Client: How does a nanobody grip a site where greasy side chains lie among acidic and polar ones, spread over strands, helix and loops? The target is an ATP-binding protein from Verrucomicrobiota, possibly just one domain of it.

Target: MKRTKKKIEFSSHTGNLALMRNYVRAFLERFPFSERQRTLMVLGVDEACTNIIRYAYRLRDDQLISLSLEGGNDCVCLRLRDYGQQAGPNSMKSRPADLIKPGGLGLHLIRNAFDQVDYVLRSRGTELVLTKNLE

Starting nanobody: QVQLQESGGGLVQAGGSLRLSCAASGRTRGLFAMGWFRQAPGTEREFVAAIRRIGGKTYYADSVKGRFTISIDKAKNTVYLQMNSLKPEDTAVYYCAAVNIFVSVDPYDYWGQGTQVTVSS

The predicted pose of the binder on its target:
């Protein structure tokens, strides 16, 4: 079998989110997901990027975001990387108020879209690992 | 949404130098990278140099390494190409380009109209 792997890089400017969503949707169309599943995954990644811009980067629009998209036989794995302020340990164990937005679903949207959601603290910033099983 | 305006082209003797400038205007806050391409008559457009707006990482074609230097003034949204030790083979129209989403093989999205550089022997 042959793995598909792609990477995109962009600035933390909200104007890039629509372009990012288009790229993610195009990548996901290579896999046998339903339209509903694809929509939820795109919205989940969009919410994750918005959280990076608002909380890790404090609305700075000149910071690096990278997104790796990888698919194989069993799953799709999306890795979203930032170099901003890390959430504290309690924020990852509980629902921190600063990750919940008015009218938005926050972590609920991300966790509804993916089968696994892992926040990996790095020496600088955070890597969010999103896994969706193909079956 | 982004307009790119090149300047600084012209005629120069071999061994000489020129500095190209490219000013970006419009919705520039989302730009990730800016760079230079060139096209001589009867050839395909080729990559010359690029710079990321974040972190300043630079990229050069092998044919220009050591002779050309790209830099950026982020306050002016302007990228520069310092071209030293020019050769007749560097004669081309030089195009500025910019992109929001950087992918390892994607083409750039925004392009200037080009500026002519002519290197006489």
């Amino acid at each position: 079998m042959k793995r598909t792997k792609k990477k995109i890089e962009f600035s933390s400017h909200t104007g890039n989110l629509a372009l990012m969503r288009n790229y993610v949707r195009a990548f996901l169309e290579r896999f046998p997901f339903s339209e509903r599943q694809r929509t939820l995954m795109v919205l989940g990644v969009d919410e994750a990027c918005t959280n990076i811009i608002r909380y890790a980067y404090r609305l700075r629009d000149d910071q690096l975001i990278s997104l790796s998209l990888e698919g194989g036989n069993d799953c799709v794995c999306l890795r979203l990387r930032d170099y901003g302020q890390q959430a504290g340990p309690n924020s990852m164990k509980s629902r921190p108020a600063d990750l919940i937005k008015p009218g938005g679903l926050g972590l609920h949207l991300i966790r509804n879209a993916f089968d696994q959601v892992d926040y990996v603290l790095r020496s600088r910033g955070t890597e969010l690992v999103l896994t969706k099983n193909l079956e | 949404q982004v307009q790119l305006q090149e300047s600084g082209g012209g005629l120069v003797q071999a061994g000489g130098s020129l500095r190209l400038s490219c000013a970006a205007s419009g919705r520039t806050r989302g730009l990730f990278a800016m760079g230079w391409f060139r096209q001589a008559p009867g050839t395909e457009r080729e990559f010359v140099a690029a710079i990321r707006r974040i972190g300043g990482k630079t990229y050069y074609a092998d044919s220009v390494k050591g002779r050309f230097t790209i830099s950026i003034d982020k306050a002016k949204n302007t990228v520069y190409l310092q071209m030293n030790s020019l050769k007749p083979e560097d004669t081309a129209v030089y195009y500025c380009a910019a992109v929001n989403i950087f992918v390892s093989v994607d083409p750039y999205d925004y392009w200037g109209q080009g500026t002519q550089v002519t290197v006489s022997s």

Consultant: It has to cover the nonpolar surface while finding partners for the polar groups it buries. All structures and binding outcomes here are computed predictions, with no experimental measurement behind them. Numbering runs sequentially along each chain and follows no antibody scheme. Each variant is built on the baseline, the best design so far.

Client: Take G30T with V103L. The binder's G30, in CDR1, makes a backbone hydrogen bond to target N16, and V103, in CDR3, rests against target I8 and Y23.

Consultant: The modelled interaction gets much weaker. T30 keeps the bond and adds target H13 and G15, but L103 loses Y23 and only grazes target K7 and I8. Extra bulk may fit poorly at either position.

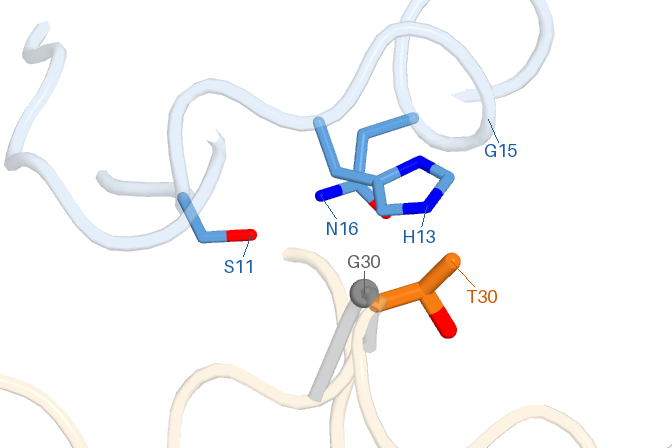
G30T near target S11, H13, G15 and N16, with the old side chain gray, the new one orange and target residues blue. Here and below, any dashes link polar atoms that lie close in one sampled model; the description keeps to bonds found in a majority of the models.

Client: What about R52K in CDR2? The arginine forms a salt bridge with target E9.

Consultant: It is predicted to bind better and becomes the baseline. Lysine keeps the bridge, so the contacts don't explain the gain, though its smaller charged tip may fit more easily.

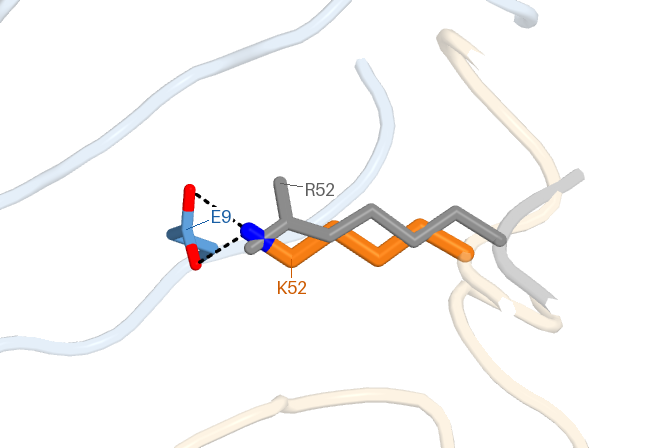
R52K beside target E9.

Client: And F102E in CDR3? F102 lies against target E9, and their backbones share a hydrogen bond.

Consultant: That is a large predicted loss, with no reliable placement of the nanobody. Replacing the ring with a carboxylate probably removes packing and repels the acidic E9.

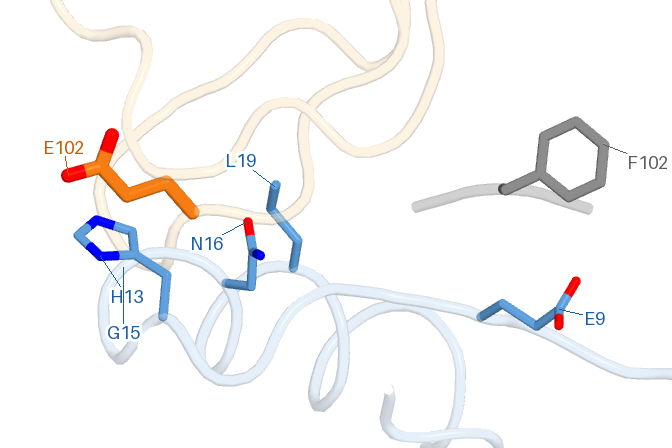
F102E laid onto the earlier design's pose, with target E9, H13, G15, N16 and L19.

Client: Suppose F102, over target E9, becomes leucine, in F102L with R29L. R29 touches target H13 and pairs with the charge of target D61.

Consultant: The pair is expected to hurt badly. L29 loses the salt bridge and just brushes target S11 and H13. L102 keeps the backbone bond but not the packing on E9, although binder V103 gains contact with target I8. Either loss could be responsible.

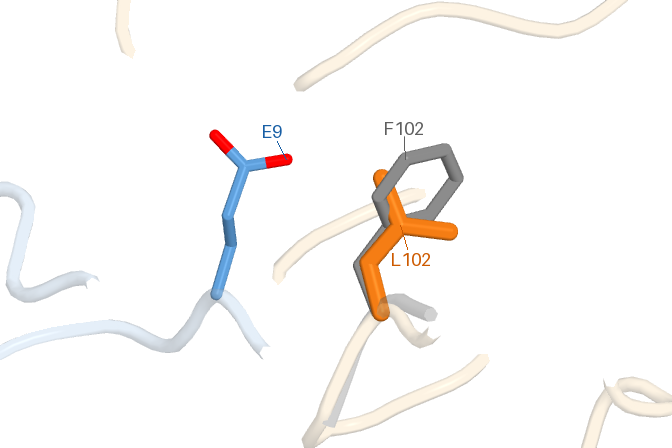
F102L beside target E9.

Client: How does I54V fare? This CDR2 isoleucine nestles among target S11, D62, Q63 and L64.

Consultant: Predicted binding is about the same, so I54 stays. Valine reaches only Q63 and L64, which suggests the other contacts are dispensable.

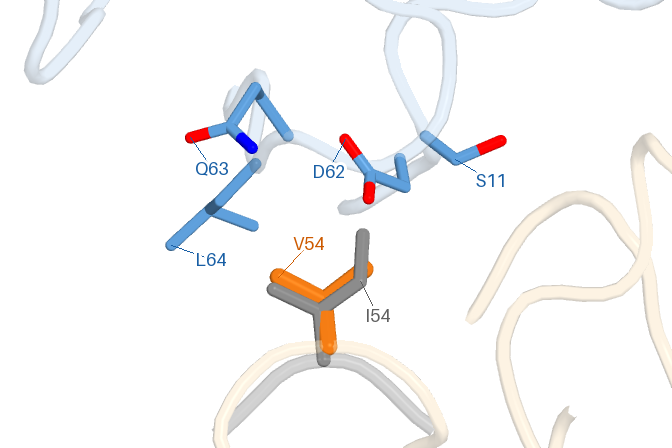
I54V with target S11, D62, Q63 and L64.

Client: What of F32H with N100S? F32 covers target E9, F10, S11 and L64, while N100 hydrogen-bonds to target N16 and touches target L19.

Consultant: This variant is predicted to bind far worse, and its pose is uncertain. Histidine may be too polar for that patch, or serine too short to reach N16. The effects can't be separated.

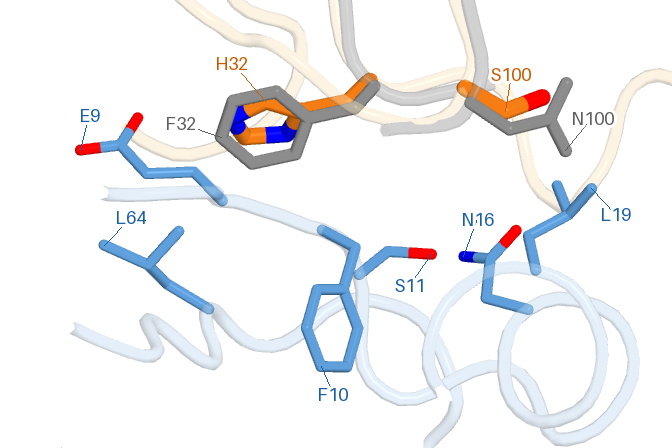
F32H and N100S with target E9, F10, S11, N16, L19 and L64.

Client: And D109S? That CDR3 aspartate makes no consistent contact with the target.

Consultant: The modelled interaction gets weaker. Serine makes none either, so contacts offer no explanation. The aspartate may help shape the loop.

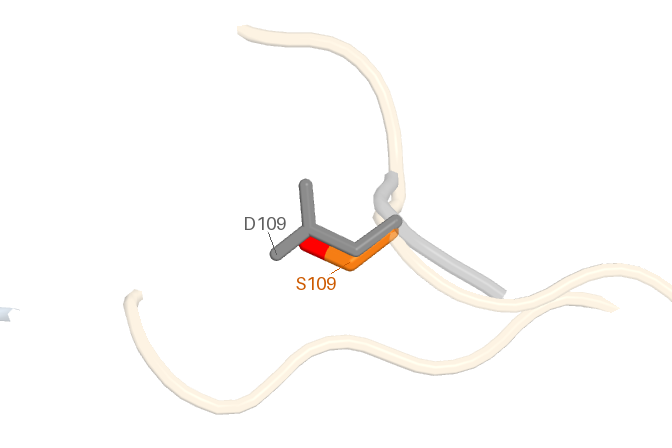
D109S, with no target residue close enough to draw.

Client: What does N100Q do, where asparagine bonds to target N16 and leans on target L19?

Consultant: The prediction hardly moves, and the baseline keeps N100. Glutamine makes the same contacts, so either amide length seems to serve.

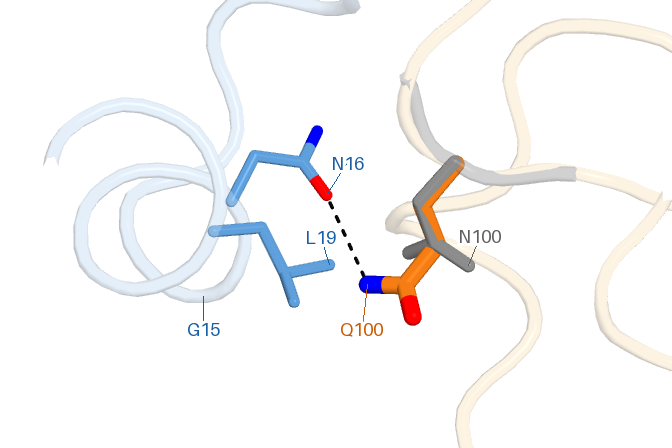
N100Q with target G15, N16 and L19.

Client: Consider R53L with F102W. R53 has no regular target partner, and F102 has its packing and backbone bond with target E9.

Consultant: Together they give a predicted gain, and both are carried forward. L53 also lacks a partner, while W102 keeps both interactions with E9. The broader ring may cover it better, but neither swap is isolated, so neither can take the credit.

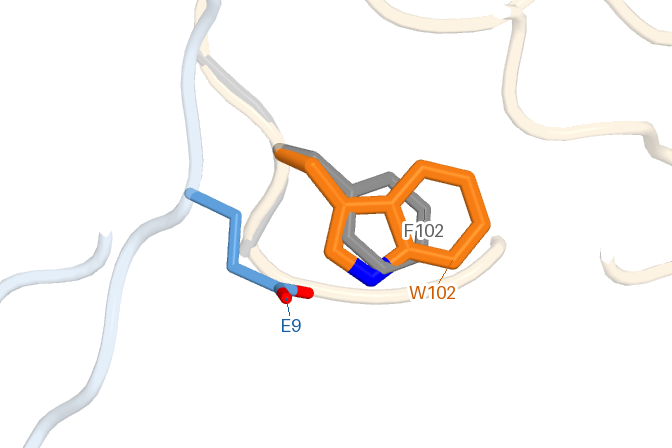
F102W beside target E9.

Client: Then F32H with W102Y? F32 sits against target E9, F10 and L64, and W102 both bonds to and covers E9.

Consultant: Predicted binding falls sharply, and no dependable pose emerges. Both rings change polarity near E9, so this pair alone can't show which matters.

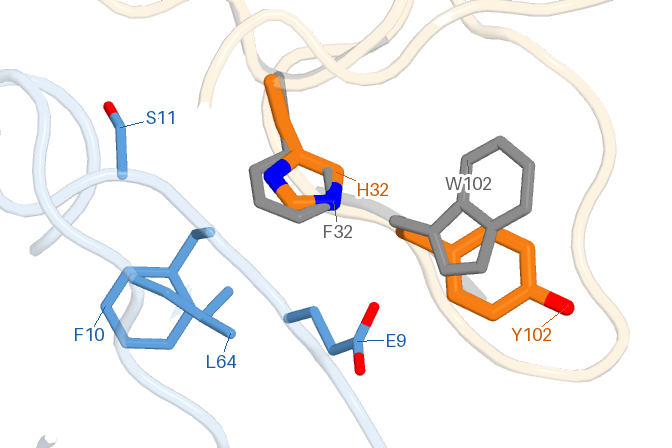
F32H and W102Y with target E9, F10, S11 and L64.

Client: And W102Y alone, at that same contact with target E9?

Consultant: It is predicted to bind far worse, again without a trustworthy pose, so this swap suffices for a large loss. Since phenylalanine and tryptophan both fit, tyrosine's hydroxyl may be the trouble, perhaps by lacking a partner.

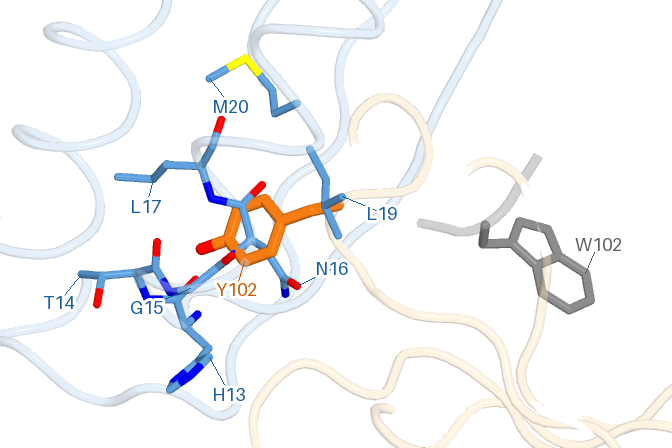
W102Y laid onto the earlier design's pose, with target H13, N16, L19, M20 and neighbours.

Client: How about G30I, at the glycine with the backbone bond to target N16?

Consultant: It is expected to hurt. I30 keeps that bond and meets target H13, but binder N100 loses its own hydrogen bond to N16. The added side chain may disturb the fit around N16.

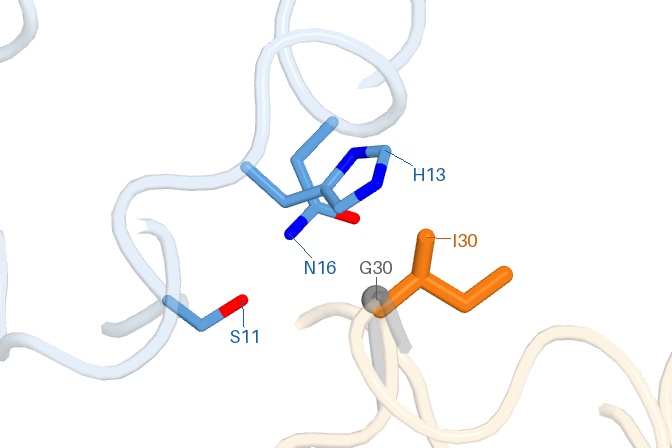
G30I with target S11, H13 and N16.

Client: What happens with G30W and W102Y, which alter the partners of target N16 and E9 respectively?

Consultant: The modelled interaction gets far weaker, with no settled binding position. W102Y does that by itself, so this says little about tryptophan at 30.

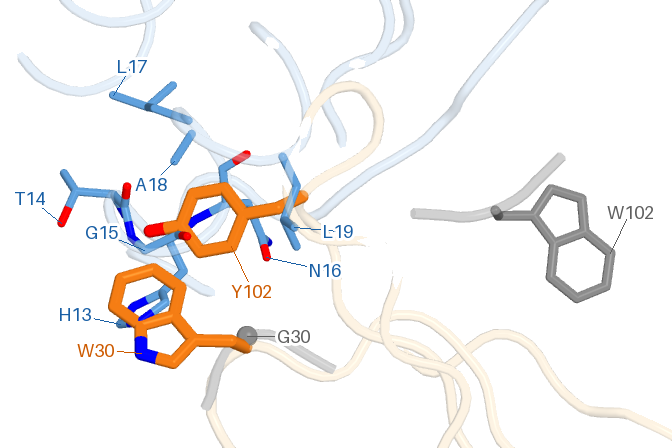
W102Y and G30W laid onto the earlier design's pose, with target H13 through L19.

Client: And V103G? In this baseline the valine only skims target K7, I8 and Y23.

Consultant: The predicted loss is large. Glycine still skims K7 and I8, but Y23 drops away and the pose shifts. Valine's branched side chain may brace CDR3 in a way its light contacts don't reveal.

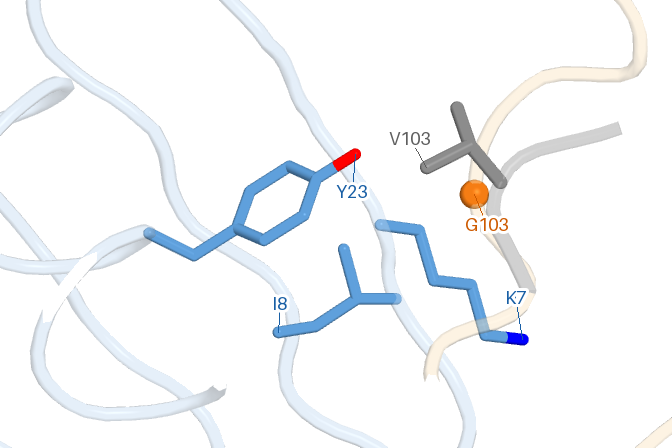
V103G with target K7, I8 and Y23.

Client: Take F32S with I54L. F32 contacts target E9, F10 and L64, and I54 contacts target S11, D62, Q63 and L64.

Consultant: These are expected to hurt greatly. S32 hardly reaches E9 and F10, and L54 retains only S11 and L64, though binder I101 picks up target N16. Removing the ring probably leaves a gap, but leucine's different branching could also contribute.

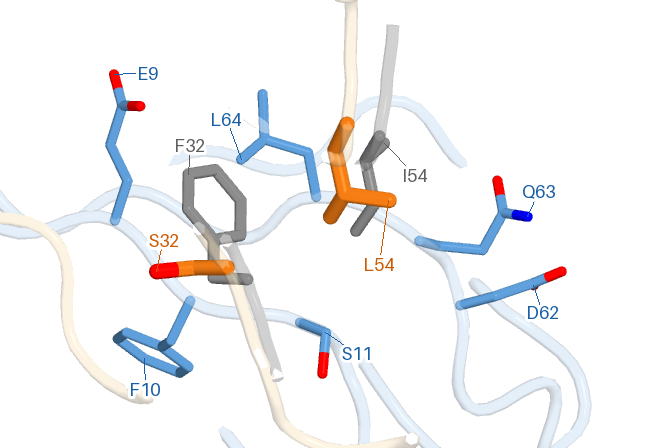
I54L and F32S with target E9, F10, S11, D62, Q63 and L64.

Client: What about I54Y alone, among those same neighbours of the isoleucine?

Consultant: That variant is predicted to bind much worse. Tyrosine touches target S11 and D62 but gives up Q63 and L64, while binder I101 gains target Y23. Valine keeps exactly the contacts tyrosine loses, suggesting that a compact side chain against Q63 and L64 is what counts.

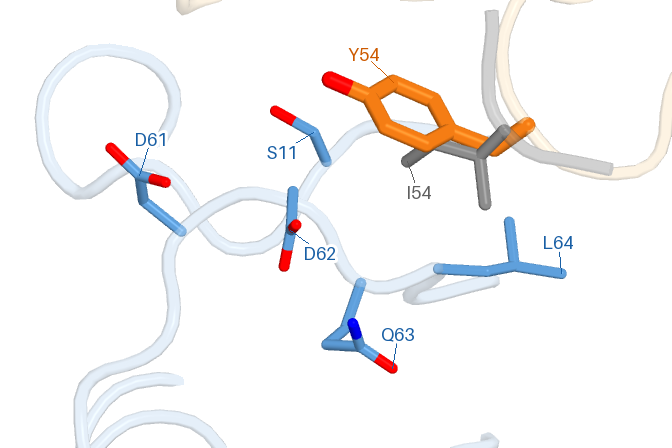
I54Y with target S11, D61, D62, Q63 and L64.

Client: And P107E? This CDR3 proline has no lasting contact with the target.

Consultant: The modelled interaction gets stronger, making this the baseline. E107 has no lasting contact either, but binder I101 now reaches target Y23. Removing proline may let the loop settle differently, an indirect effect that the contacts can't establish.

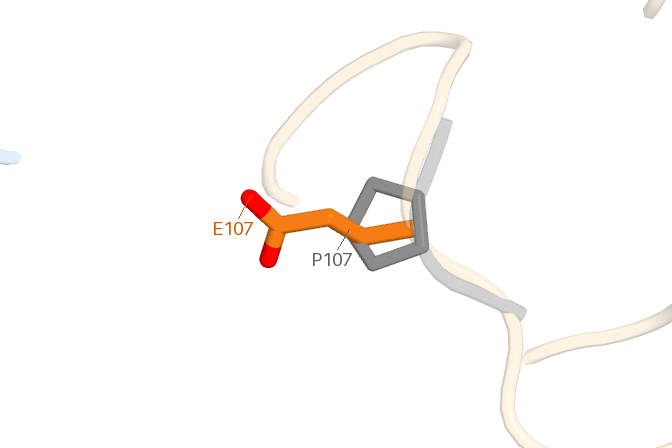
P107E, with no target residue close enough to draw.

Client: What of N100Q with E107V? N100 engages target N16 and L19, while E107 has no steady partner on the target.

Consultant: Predicted binding is essentially unchanged, so the baseline stands. Q100 preserves the hydrogen bond and packing, and V107 finds no steady partner. As N100Q alone is also neutral, the gain at 107 probably owes more to losing proline than to adding charge.

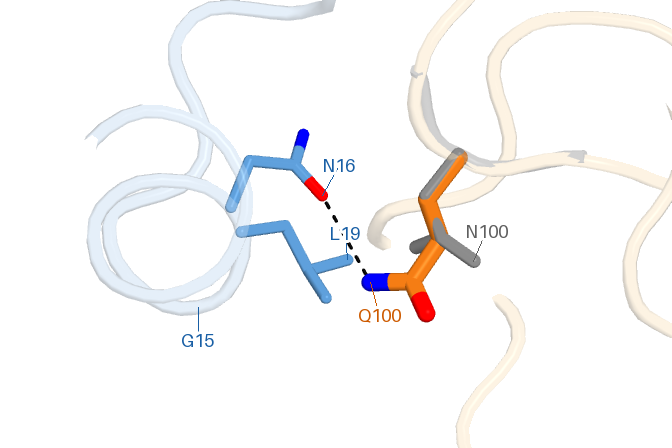
N100Q beside target G15, N16 and L19.

Client: Which design comes out best overall?

Consultant: The one carrying R52K, R53L, F102W and P107E. It is predicted to bind far better than the start, with a confidently modelled interface.

Its sequence: QVQLQESGGGLVQAGGSLRLSCAASGRTRGLFAMGWFRQAPGTEREFVAAIKLIGGKTYYADSVKGRFTISIDKAKNTVYLQMNSLKPEDTAVYYCAAVNIWVSVDEYDYWGQGTQVTVSS

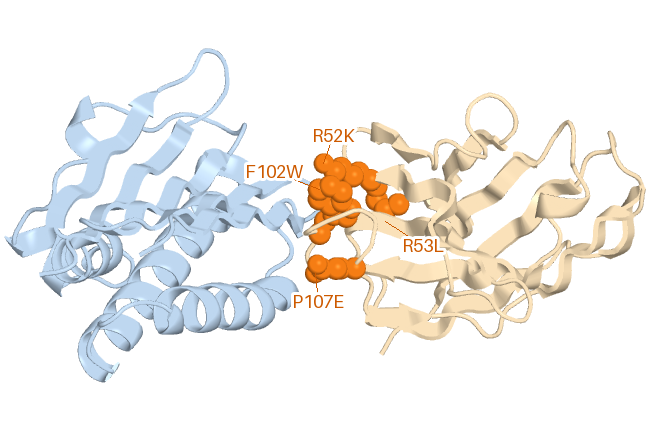
The whole final complex, with the target pale blue, the binder pale orange and side chains that differ from the start as orange spheres.

Client: So what does this target want from a binder?

Consultant: The predictions favor surrounding target E9 with a positive charge at binder position 52, preferably lysine, and tryptophan or phenylalanine at 102, whose backbone pairs with that of E9. They favor nonpolar cover from F32 over target F10 and L64, isoleucine or valine at 54 against target Q63 and L64, and valine at 103 beside target Y23. Binder I101 spans target I8, F10, L19 and Y23, though no variant tests it.

At target N16, they favor glycine at binder position 30 and an amide side chain at 100. Binder R29 supplies a salt bridge to target D61, although it and F32 are only ever changed alongside another residue. Away from the direct contacts, aspartate at 109 and a replacement for proline at 107 are preferred.

The swaps to avoid, on these predictions, are glutamate or tyrosine at 102, tyrosine at 54, glycine at 103, bulk at 30 and probably polar side chains at 32.